User: The target is a 2Fe-2S iron-sulfur cluster binding domain-containing protein from Betaproteobacteria: MPRVTFVEINGALREVDVAPGSTVLEAAKAHDLPLAGTCGGSMVCATCHVMIEAEDRAKLPPPSEDEENTLDLAFGVTADSRLGCQIKLTDAMHGIRIRLTSTMHQA

The starting design is a 66-residue minibinder: SEEAIVRNHERIFIHAYRKGFSEEEIYRIIRATLEEMMKEGLSRRAAEEIYREFLRRIEAWLRRNQ

The predicted pose of the binder on its target:
């Protein structure tokens, strides 16, 4: 099982072991981490917005065009931004750090 | 700002509507998003004002786009 680290908004670190194929959103929910996902991965909202720095992003497939367009709905989007419902975790992603955001980030 | 949130919810509605979501499904998503914002510190009064203004704008938009 890959192990990943969630970085909460207050800076707290939560290392969790995740089932391969789980999305970042599913893993956060399974561990009671504060990540919203109000559209359930339908890519009509951006409440599952997370940030992953470049070093760790290299382990992820690039976002689809639909994900990029949906990210425009998020507040505070940067080059590090991804949708947590669209990242399926694999063993190759062991050790990545996933920064949680809020639904009102820079609203 | 409350205005930024209203505009964002308008964008969510229009985006989902054009993707073929029913109005009922979209309103449910918008309300759930406001509930998440309340957990993060948005007051109930502000959330109610945002939702009322959002509905007013969407009803007008739907009339124009019938």
């Amino acid at each position: 099982m890959p192990r990943v680290t969630f970085v909460e908004i207050n800076g707290a670190l939560r290392e969790v072991d995740v089932a391969p194929g789980s999305t970042v959103l599913e893993a956060a929910k399974a561990h009671d981490l504060p990540l919203a996902g109000t559209c359930g991965g339908s890519m009509v909202c951006a409440t599952c917005h997370v940030m992953i720095e470049a070093e760790d992003r290299a382990k992820l497939p690039p976002p689809s065009e639909d994900e990029e367009n949906t990210l425009d709905l998020a507040f505070g989007v940067t080059a590090d931004s991804r949708l947590g419902c669209q990242i399926k975790l694999t063993d190759a992603m062991h050790g990545i750090r996933i920064r949680l955001t809020s639904t009102m980030h820079q609203a | 700002s409350e205005e930024a949130i209203v505009r964002n919810h308008e964008r969510i509605f229009i985006h989902a509507y054009r993707k073929g979501f029913s109005e009922e499904e979209i309103y449910r998503i918008i309300r759930a998003t406001l509930e998440e914002m309340m957990k993060e510190g948005l007051s109930r009064r502000a959330a109610e004002e945002i939702y009322r203004e959002f509905l007013r704008r969407i009803e007008a938009w739907l009339r124009r786009n019938q």

Where do they meet?

Expert: The site is mostly target loops. Binder helix 1 lies against target M43, V44 and F75 and a helical stretch bearing D66, D72 and L73. Binder helix 2 meets target A36, T38, C39, T47 and the loop from S102 to M104. The structures and all effects on binding are computed by a prediction model, not measured.

User: Binder M37, in helix 2, rests against target T103 and M104. What does M37F do?

Expert: The variant ranks about the same, so the starting design remains the incumbent, the best so far. The ring keeps both contacts and reaches target F75, while binder E40 adds a hydrogen bond to target S102 and contact with M104. These additions bring no evident benefit.

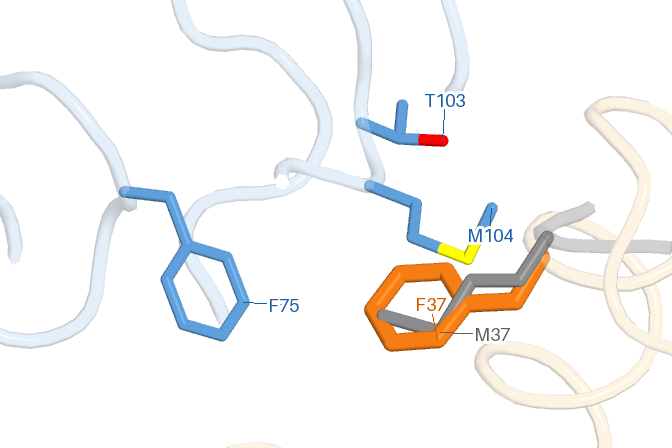
M37F beside target F75, T103 and M104, with the old side chain gray, the new one orange and target residues blue. Throughout, dashed lines are the polar contacts of just the one model drawn; the discussion ignores those that don't recur across predictions.

User: What about A4K/E36W? Binder A4, in helix 1, grazes target F75, and E36, in helix 2, touches target A36.

Expert: The pair is predicted to strengthen binding and is carried forward. K4 hydrogen-bonds to the backbone of target Q106 and touches A107. W36 spreads over target P34, L35, A36 and T103. A broad ring plausibly suits this largely nonpolar patch better than a carboxylate, though neither swap can be credited separately.

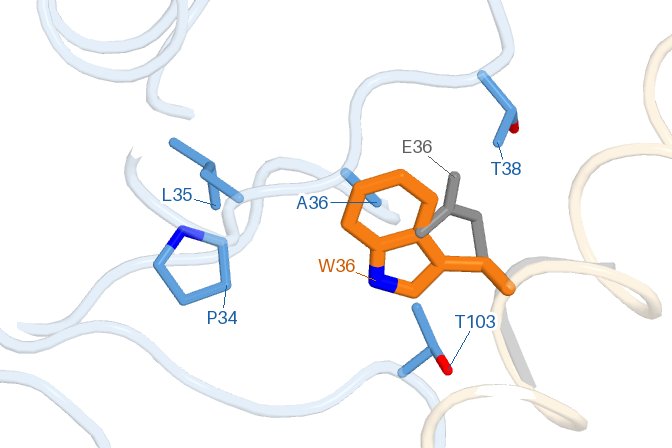
E36W with target P34, L35, A36, T38 and T103.

User: Binder E40, in helix 2, sits against target S102 and T103, hydrogen-bonding to the T103 side chain and the T103 and M104 backbone. How does E40L fare?

Expert: It ranks far worse, and the incumbent stays. Leucine finds no lasting contact with the target. Its side chain cannot form hydrogen bonds, which probably leaves this loop without an anchor.

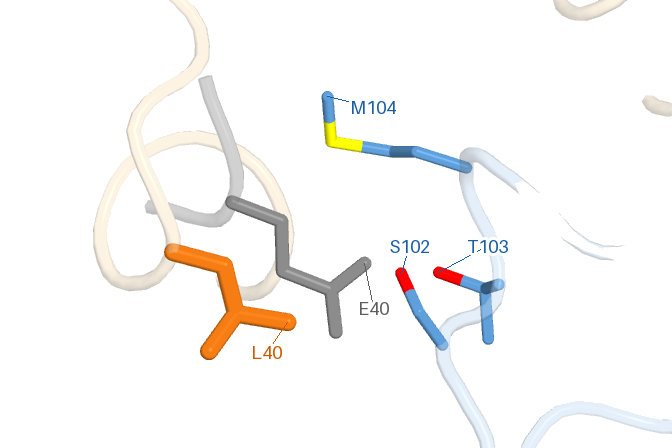
E40L with target S102, T103 and M104.

User: And E40Y, replacing the same loop-binding glutamate?

Expert: Predicted binding weakens, so E40 remains. Tyrosine only brushes target P34, and binder L42 loses target M104. A hydroxyl on a bulky ring apparently cannot stand in for the carboxylate.

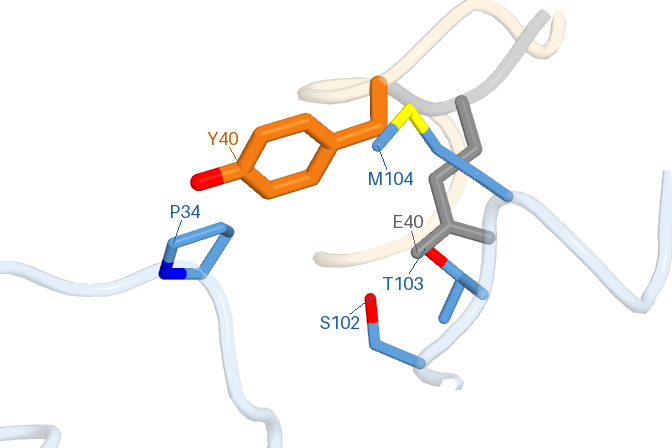
E40Y alongside target P34, S102, T103 and M104.

User: Binder N8, in helix 1, hydrogen-bonds to the backbone of target L73 and leans on F75. What happens with N8Q?

Expert: This variant ranks better and becomes the incumbent. Glutamine keeps the same contacts. Nearby, binder I5 gains target F75 and M104, while I12 loses target L73 and E40 loses its bond to the M104 backbone. The extra methylene may let the helix settle differently while preserving the amide's hydrogen bond.

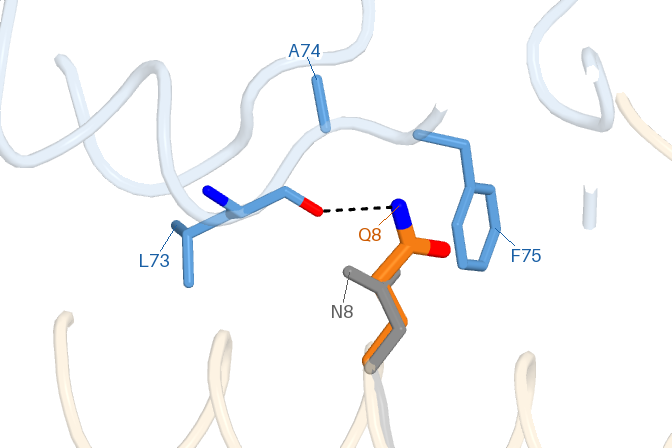
N8Q with target L73, A74 and F75.

User: Binder R11, in helix 1, bonds to the backbone of target D72 and touches L73. Binder L42, in a loop, contacts target M104. What comes of R11M/L42F?

Expert: Together they rank worse, and neither is kept. M11 loses the hydrogen bond and only skims L73, while F42 retains M104. Elsewhere, packing shifts, with binder K4 leaving target A107 and I5 leaving M104. Losing arginine's bond is a plausible cost, but the phenylalanine could also contribute.

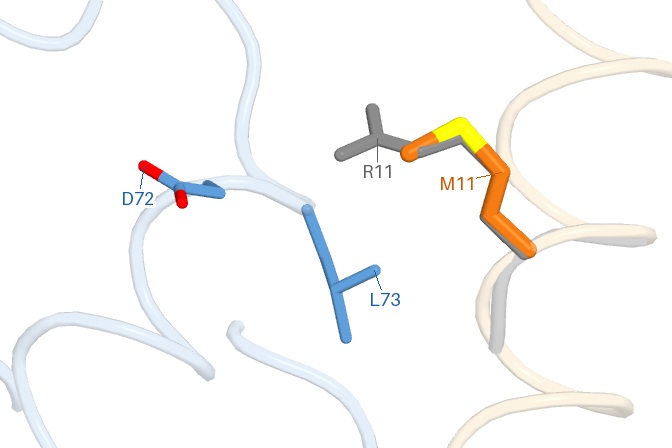
R11M next to target D72 and L73.

User: In the incumbent, binder K4 lies against target F75 and A107. What does K4P change?

Expert: It is predicted to strengthen binding, so P4 joins the incumbent. Proline touches target F75 and H105, although binder I5 loses M104. Proline is often tolerated near the start of a helix, and its compact ring may fit these aromatic neighbours better than a flexible lysine.

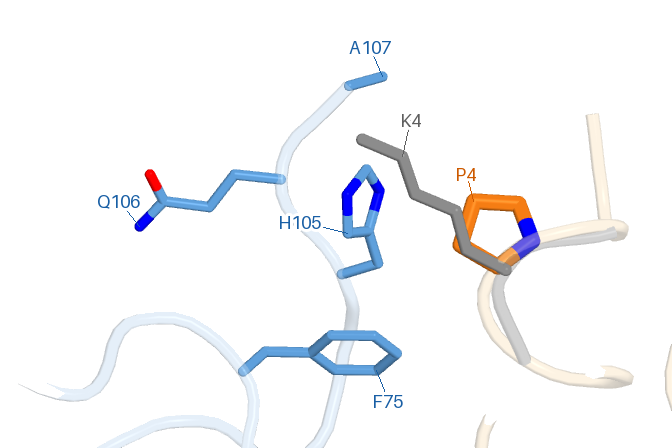
K4P among target F75, H105, Q106 and A107.

User: Binder E40 now hydrogen-bonds to target S102 and T103. How about E40R?

Expert: That ranks far worse and is dropped. Arginine lies against target P34 instead, and binder I5 and L42 lose target F75 and M104, respectively. The loop seems to need a hydrogen-bond acceptor here, whereas arginine's side chain is a donor.

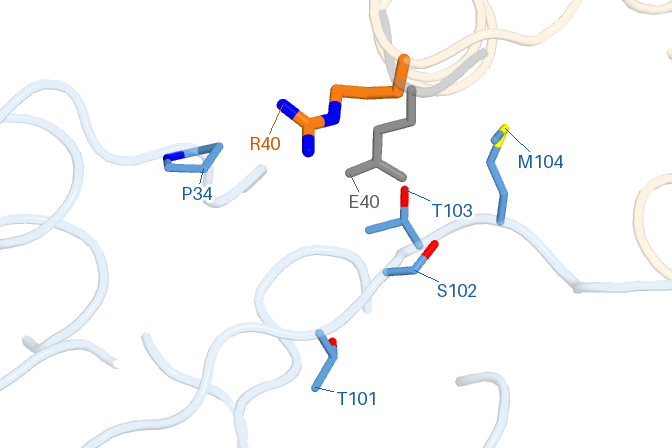
E40R with target P34 and T101 through M104.

User: What if binder M37, still against target T103 and M104, takes the swap M37W?

Expert: The variant ranks worse, so methionine stays. Tryptophan adds target F75 and A107, but binder P4 loses target H105, I5 loses F75 and L42 loses M104. Since phenylalanine is tolerated, the larger ring may be crowding out its neighbours.

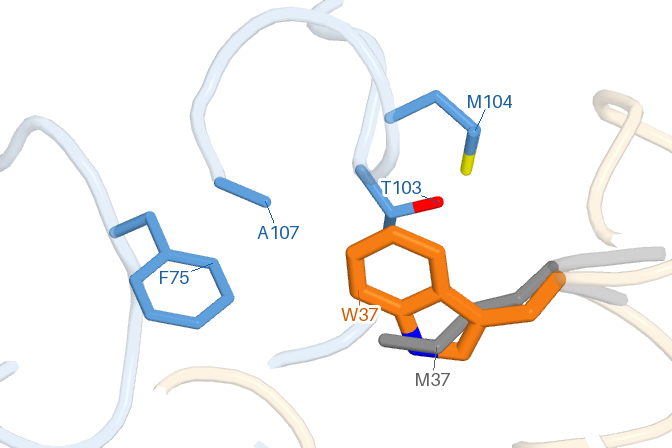
M37W amid target F75, T103, M104 and A107.

User: Binder I12, in helix 1, currently touches target C45, and binder F21, in a loop, touches target S42 and V44. What does I12V/F21L do?

Expert: Predicted binding is essentially unchanged, and the incumbent holds. V12 meets target L73, L21 keeps only V44, and binder I29 gains target T38. Smaller hydrophobic residues seem adequate here, at least in combination.

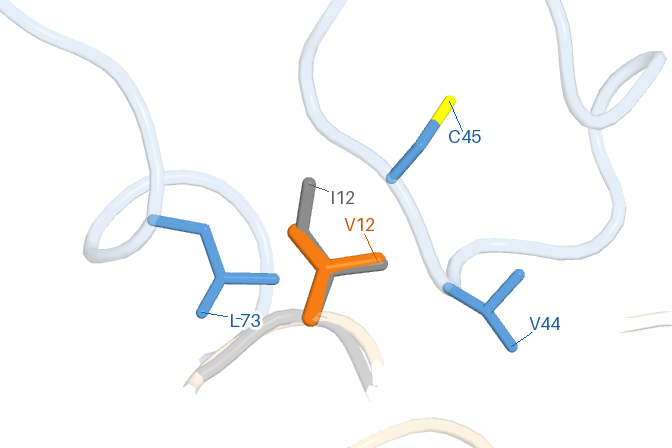
I12V with target V44, C45 and L73.

User: Binder I5, in helix 1, rests on target F75. And I5T?

Expert: It ranks better, making a new incumbent. Threonine only grazes target F75 and H105, while binder E40 gains contact with target M104. The contacts do not clearly explain the gain, though a smaller, more polar residue may suit the interface's edge.

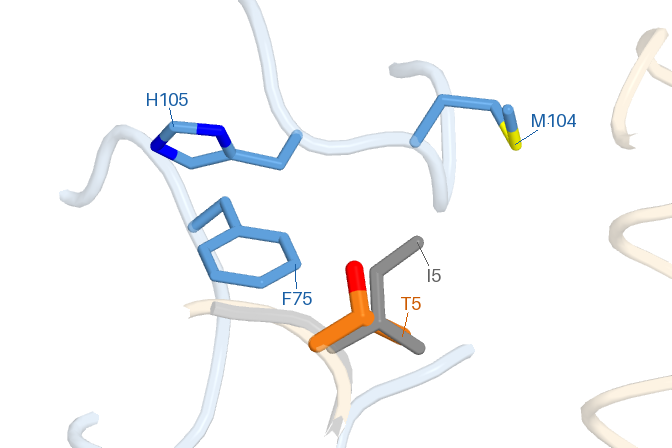
I5T near target F75, M104 and H105.

User: Binder K19, in helix 1, bonds to the backbone of target M43 and forms a salt bridge with D66. Does K19R matter?

Expert: The ranking hardly moves, and K19 stays. Arginine keeps the salt bridge without the backbone bond, suggesting that positive charge is the more useful feature here.

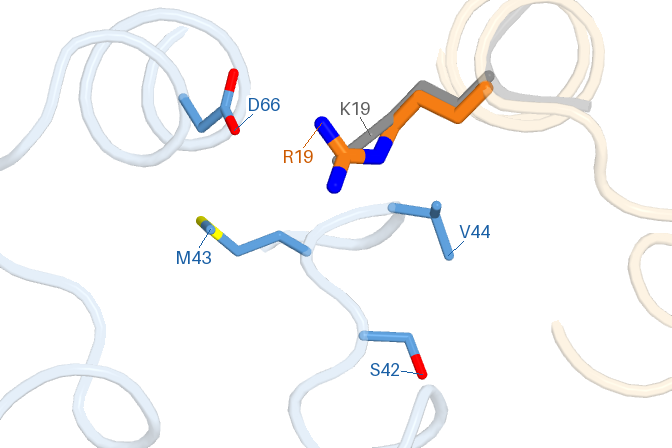
K19R with target S42, M43, V44 and D66.

User: Binder H15, also in helix 1, touches target V44 and L73 and hydrogen-bonds to T70 and the M43 backbone. What about H15R?

Expert: It ranks about level with the incumbent and is not adopted. Arginine keeps those bonds, adds a salt bridge and a backbone bond with target D66, and lies along N69 and T70. The new polar contacts may just offset the lost packing against V44 and L73.

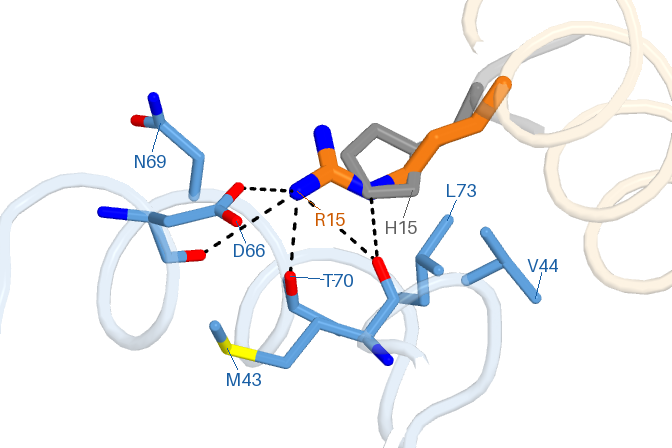
H15R with target M43, V44, D66, N69, T70 and L73.

User: Binder E40 bonds to target S102 and T103 and now touches M104 too. How does E40W come out?

Expert: It is predicted to weaken binding sharply, so the incumbent stands. Tryptophan contacts target P34 instead of that loop, and binder L42 loses M104. As with the other replacements here, the likely cost is glutamate's hydrogen-bond network.

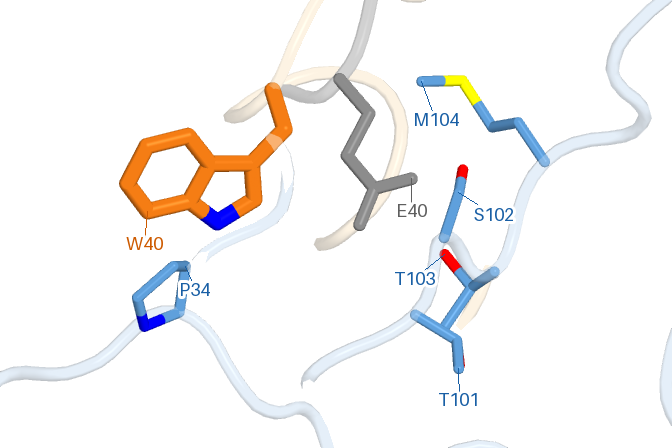
E40W beside target P34 and T101 through M104.

User: Binder Q8 bonds to the target L73 backbone and touches F75, while L42 meets target M104. What does Q8E/L42Q give?

Expert: A variant that ranks far worse and is discarded. E8 shifts to target M104 and H105, hydrogen-bonding to the latter, and Q42 moves to A107. Other contacts form around M104 and H105, but binder P4 loses target F75, T33 loses T47 and M37 loses T103. Glutamate cannot donate a hydrogen bond to a backbone carbonyl, which may drive the rearrangement, although the swaps are not separated.

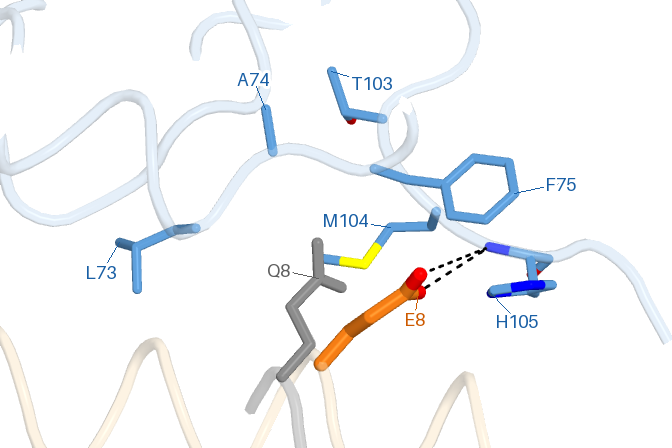
Q8E with target L73 through F75 and T103 through H105.

User: And Q8V/M37Y, starting from binder Q8 on target L73 and F75, and M37 on target T103 and M104?

Expert: Binding is predicted to be much weaker, and neither swap is kept. V8 touches F75 but lacks the backbone bond. Y37 retains only M104, which binder E40 no longer touches. The missing amide, the bulky tyrosine or both could be responsible.

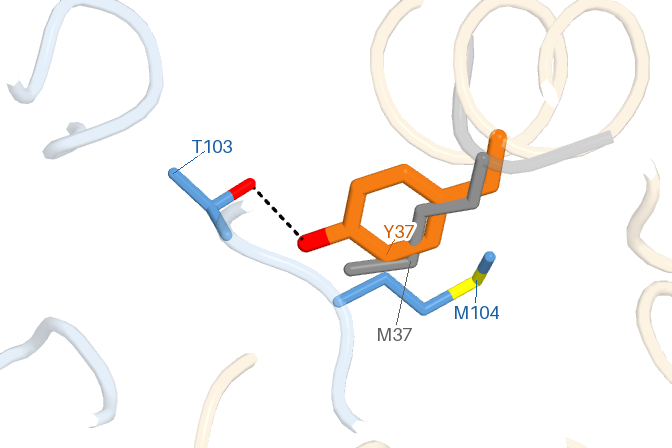
M37Y against target T103 and M104.

User: What does Q8D do alone, in place of the glutamine that meets target L73 and F75?

Expert: It ranks far worse, so Q8 remains. Aspartate turns to target H105 for its hydrogen bond, while binder P4 loses target F75 and T33 loses T47. Similarly sized asparagine does bond to L73, which points to the lost donor or added charge more than to length.

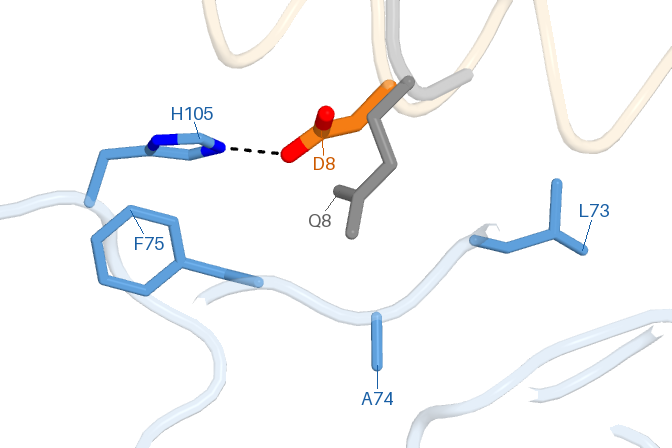
Q8D with target L73, A74, F75 and H105.

User: Binder P4 touches target F75 and H105, next to Q8 with its bond to target L73. How does P4L/Q8E fare?

Expert: The pair greatly weakens predicted binding, leaving the incumbent in place. L4 keeps only F75. E8 also touches F75, but bonds to H105 instead of L73. This fits the idea that an acid is unsuitable at position 8, though removing proline may also cost something.

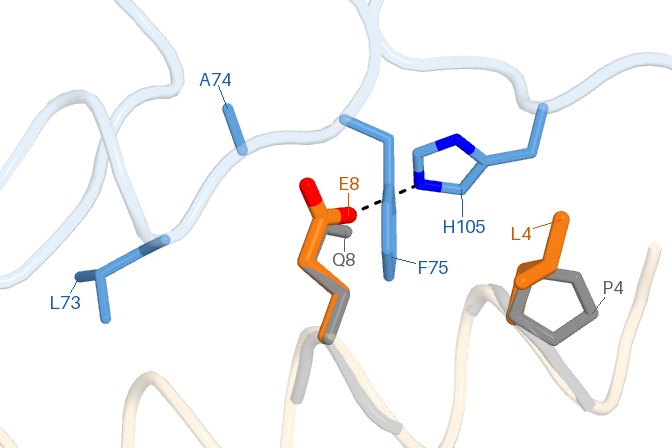
P4L/Q8E with target L73, A74, F75 and H105.

User: What about Q8W/L42F, where binder Q8 holds target L73 and F75, and L42 touches target M104?

Expert: It ranks far worse and is not carried forward. W8 still bonds to the L73 backbone and contacts target T47, F75 and T103, and F42 keeps M104. However, binder P4 loses F75 and H105, and T33 loses T47. The hydrogen bond is apparently not enough if bulk displaces neighbours, but L42F may share the blame.

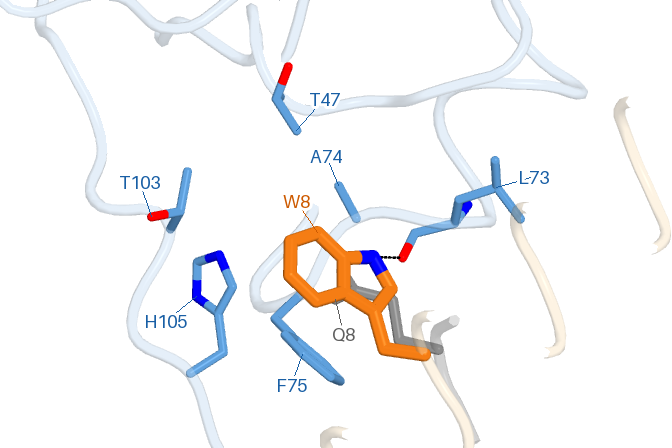
Q8W among target T47, L73, A74, F75, T103 and H105.

User: Which design is best overall?

Expert: The incumbent carrying A4P/I5T/N8Q/E36W ranks far better than the start, and its interface is predicted with confidence. Its sequence is: SEEPTVRQHERIFIHAYRKGFSEEEIYRIIRATLEWMMKEGLSRRAAEEIYREFLRRIEAWLRRNQ

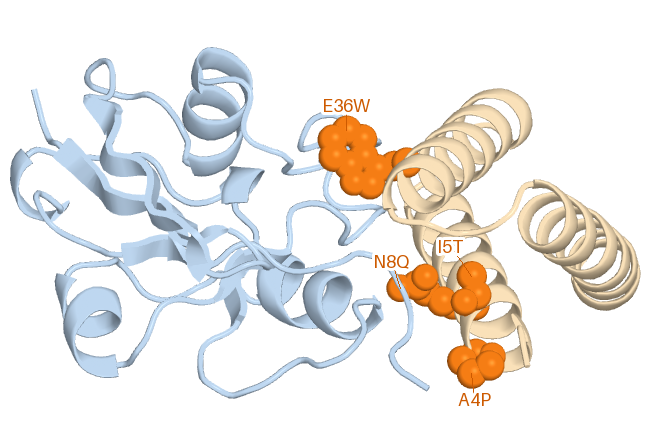
The whole final complex, with the target pale blue, the binder pale orange and side chains that differ from the start as orange spheres.

User: What does this target want from a binder?

Expert: The predictions favor well-fitted polar anchors surrounded by hydrophobic packing. Binder position 40 favors glutamate, bonding to target S102 and T103. Position 8 favors glutamine, bonding to the target L73 backbone beside F75.

Around these, the favored design has proline at 4 against target F75 and H105, a small polar threonine at 5, and methionine at 37 and leucine at 42 against target M104. Tryptophan at 36 covers target P34 through A36, though its benefit is seen only in a pair. Binder R11 and K19 supply positive charge opposite target D72 and D66, and H15 bonds to target M43 and T70. Arginine at 15 or 19, phenylalanine at 37, and smaller hydrophobic residues at 12 and 21 together are tolerated without gain.

The predictions argue against replacing E40 with hydrophobic, aromatic or positive residues, putting an acid at 8, or placing tryptophan at 37. Valine or tryptophan at 8, methionine at 11 and replacements at 42 also look unfavorable, though only from paired swaps. Extra contacts seem to help little when they displace existing ones.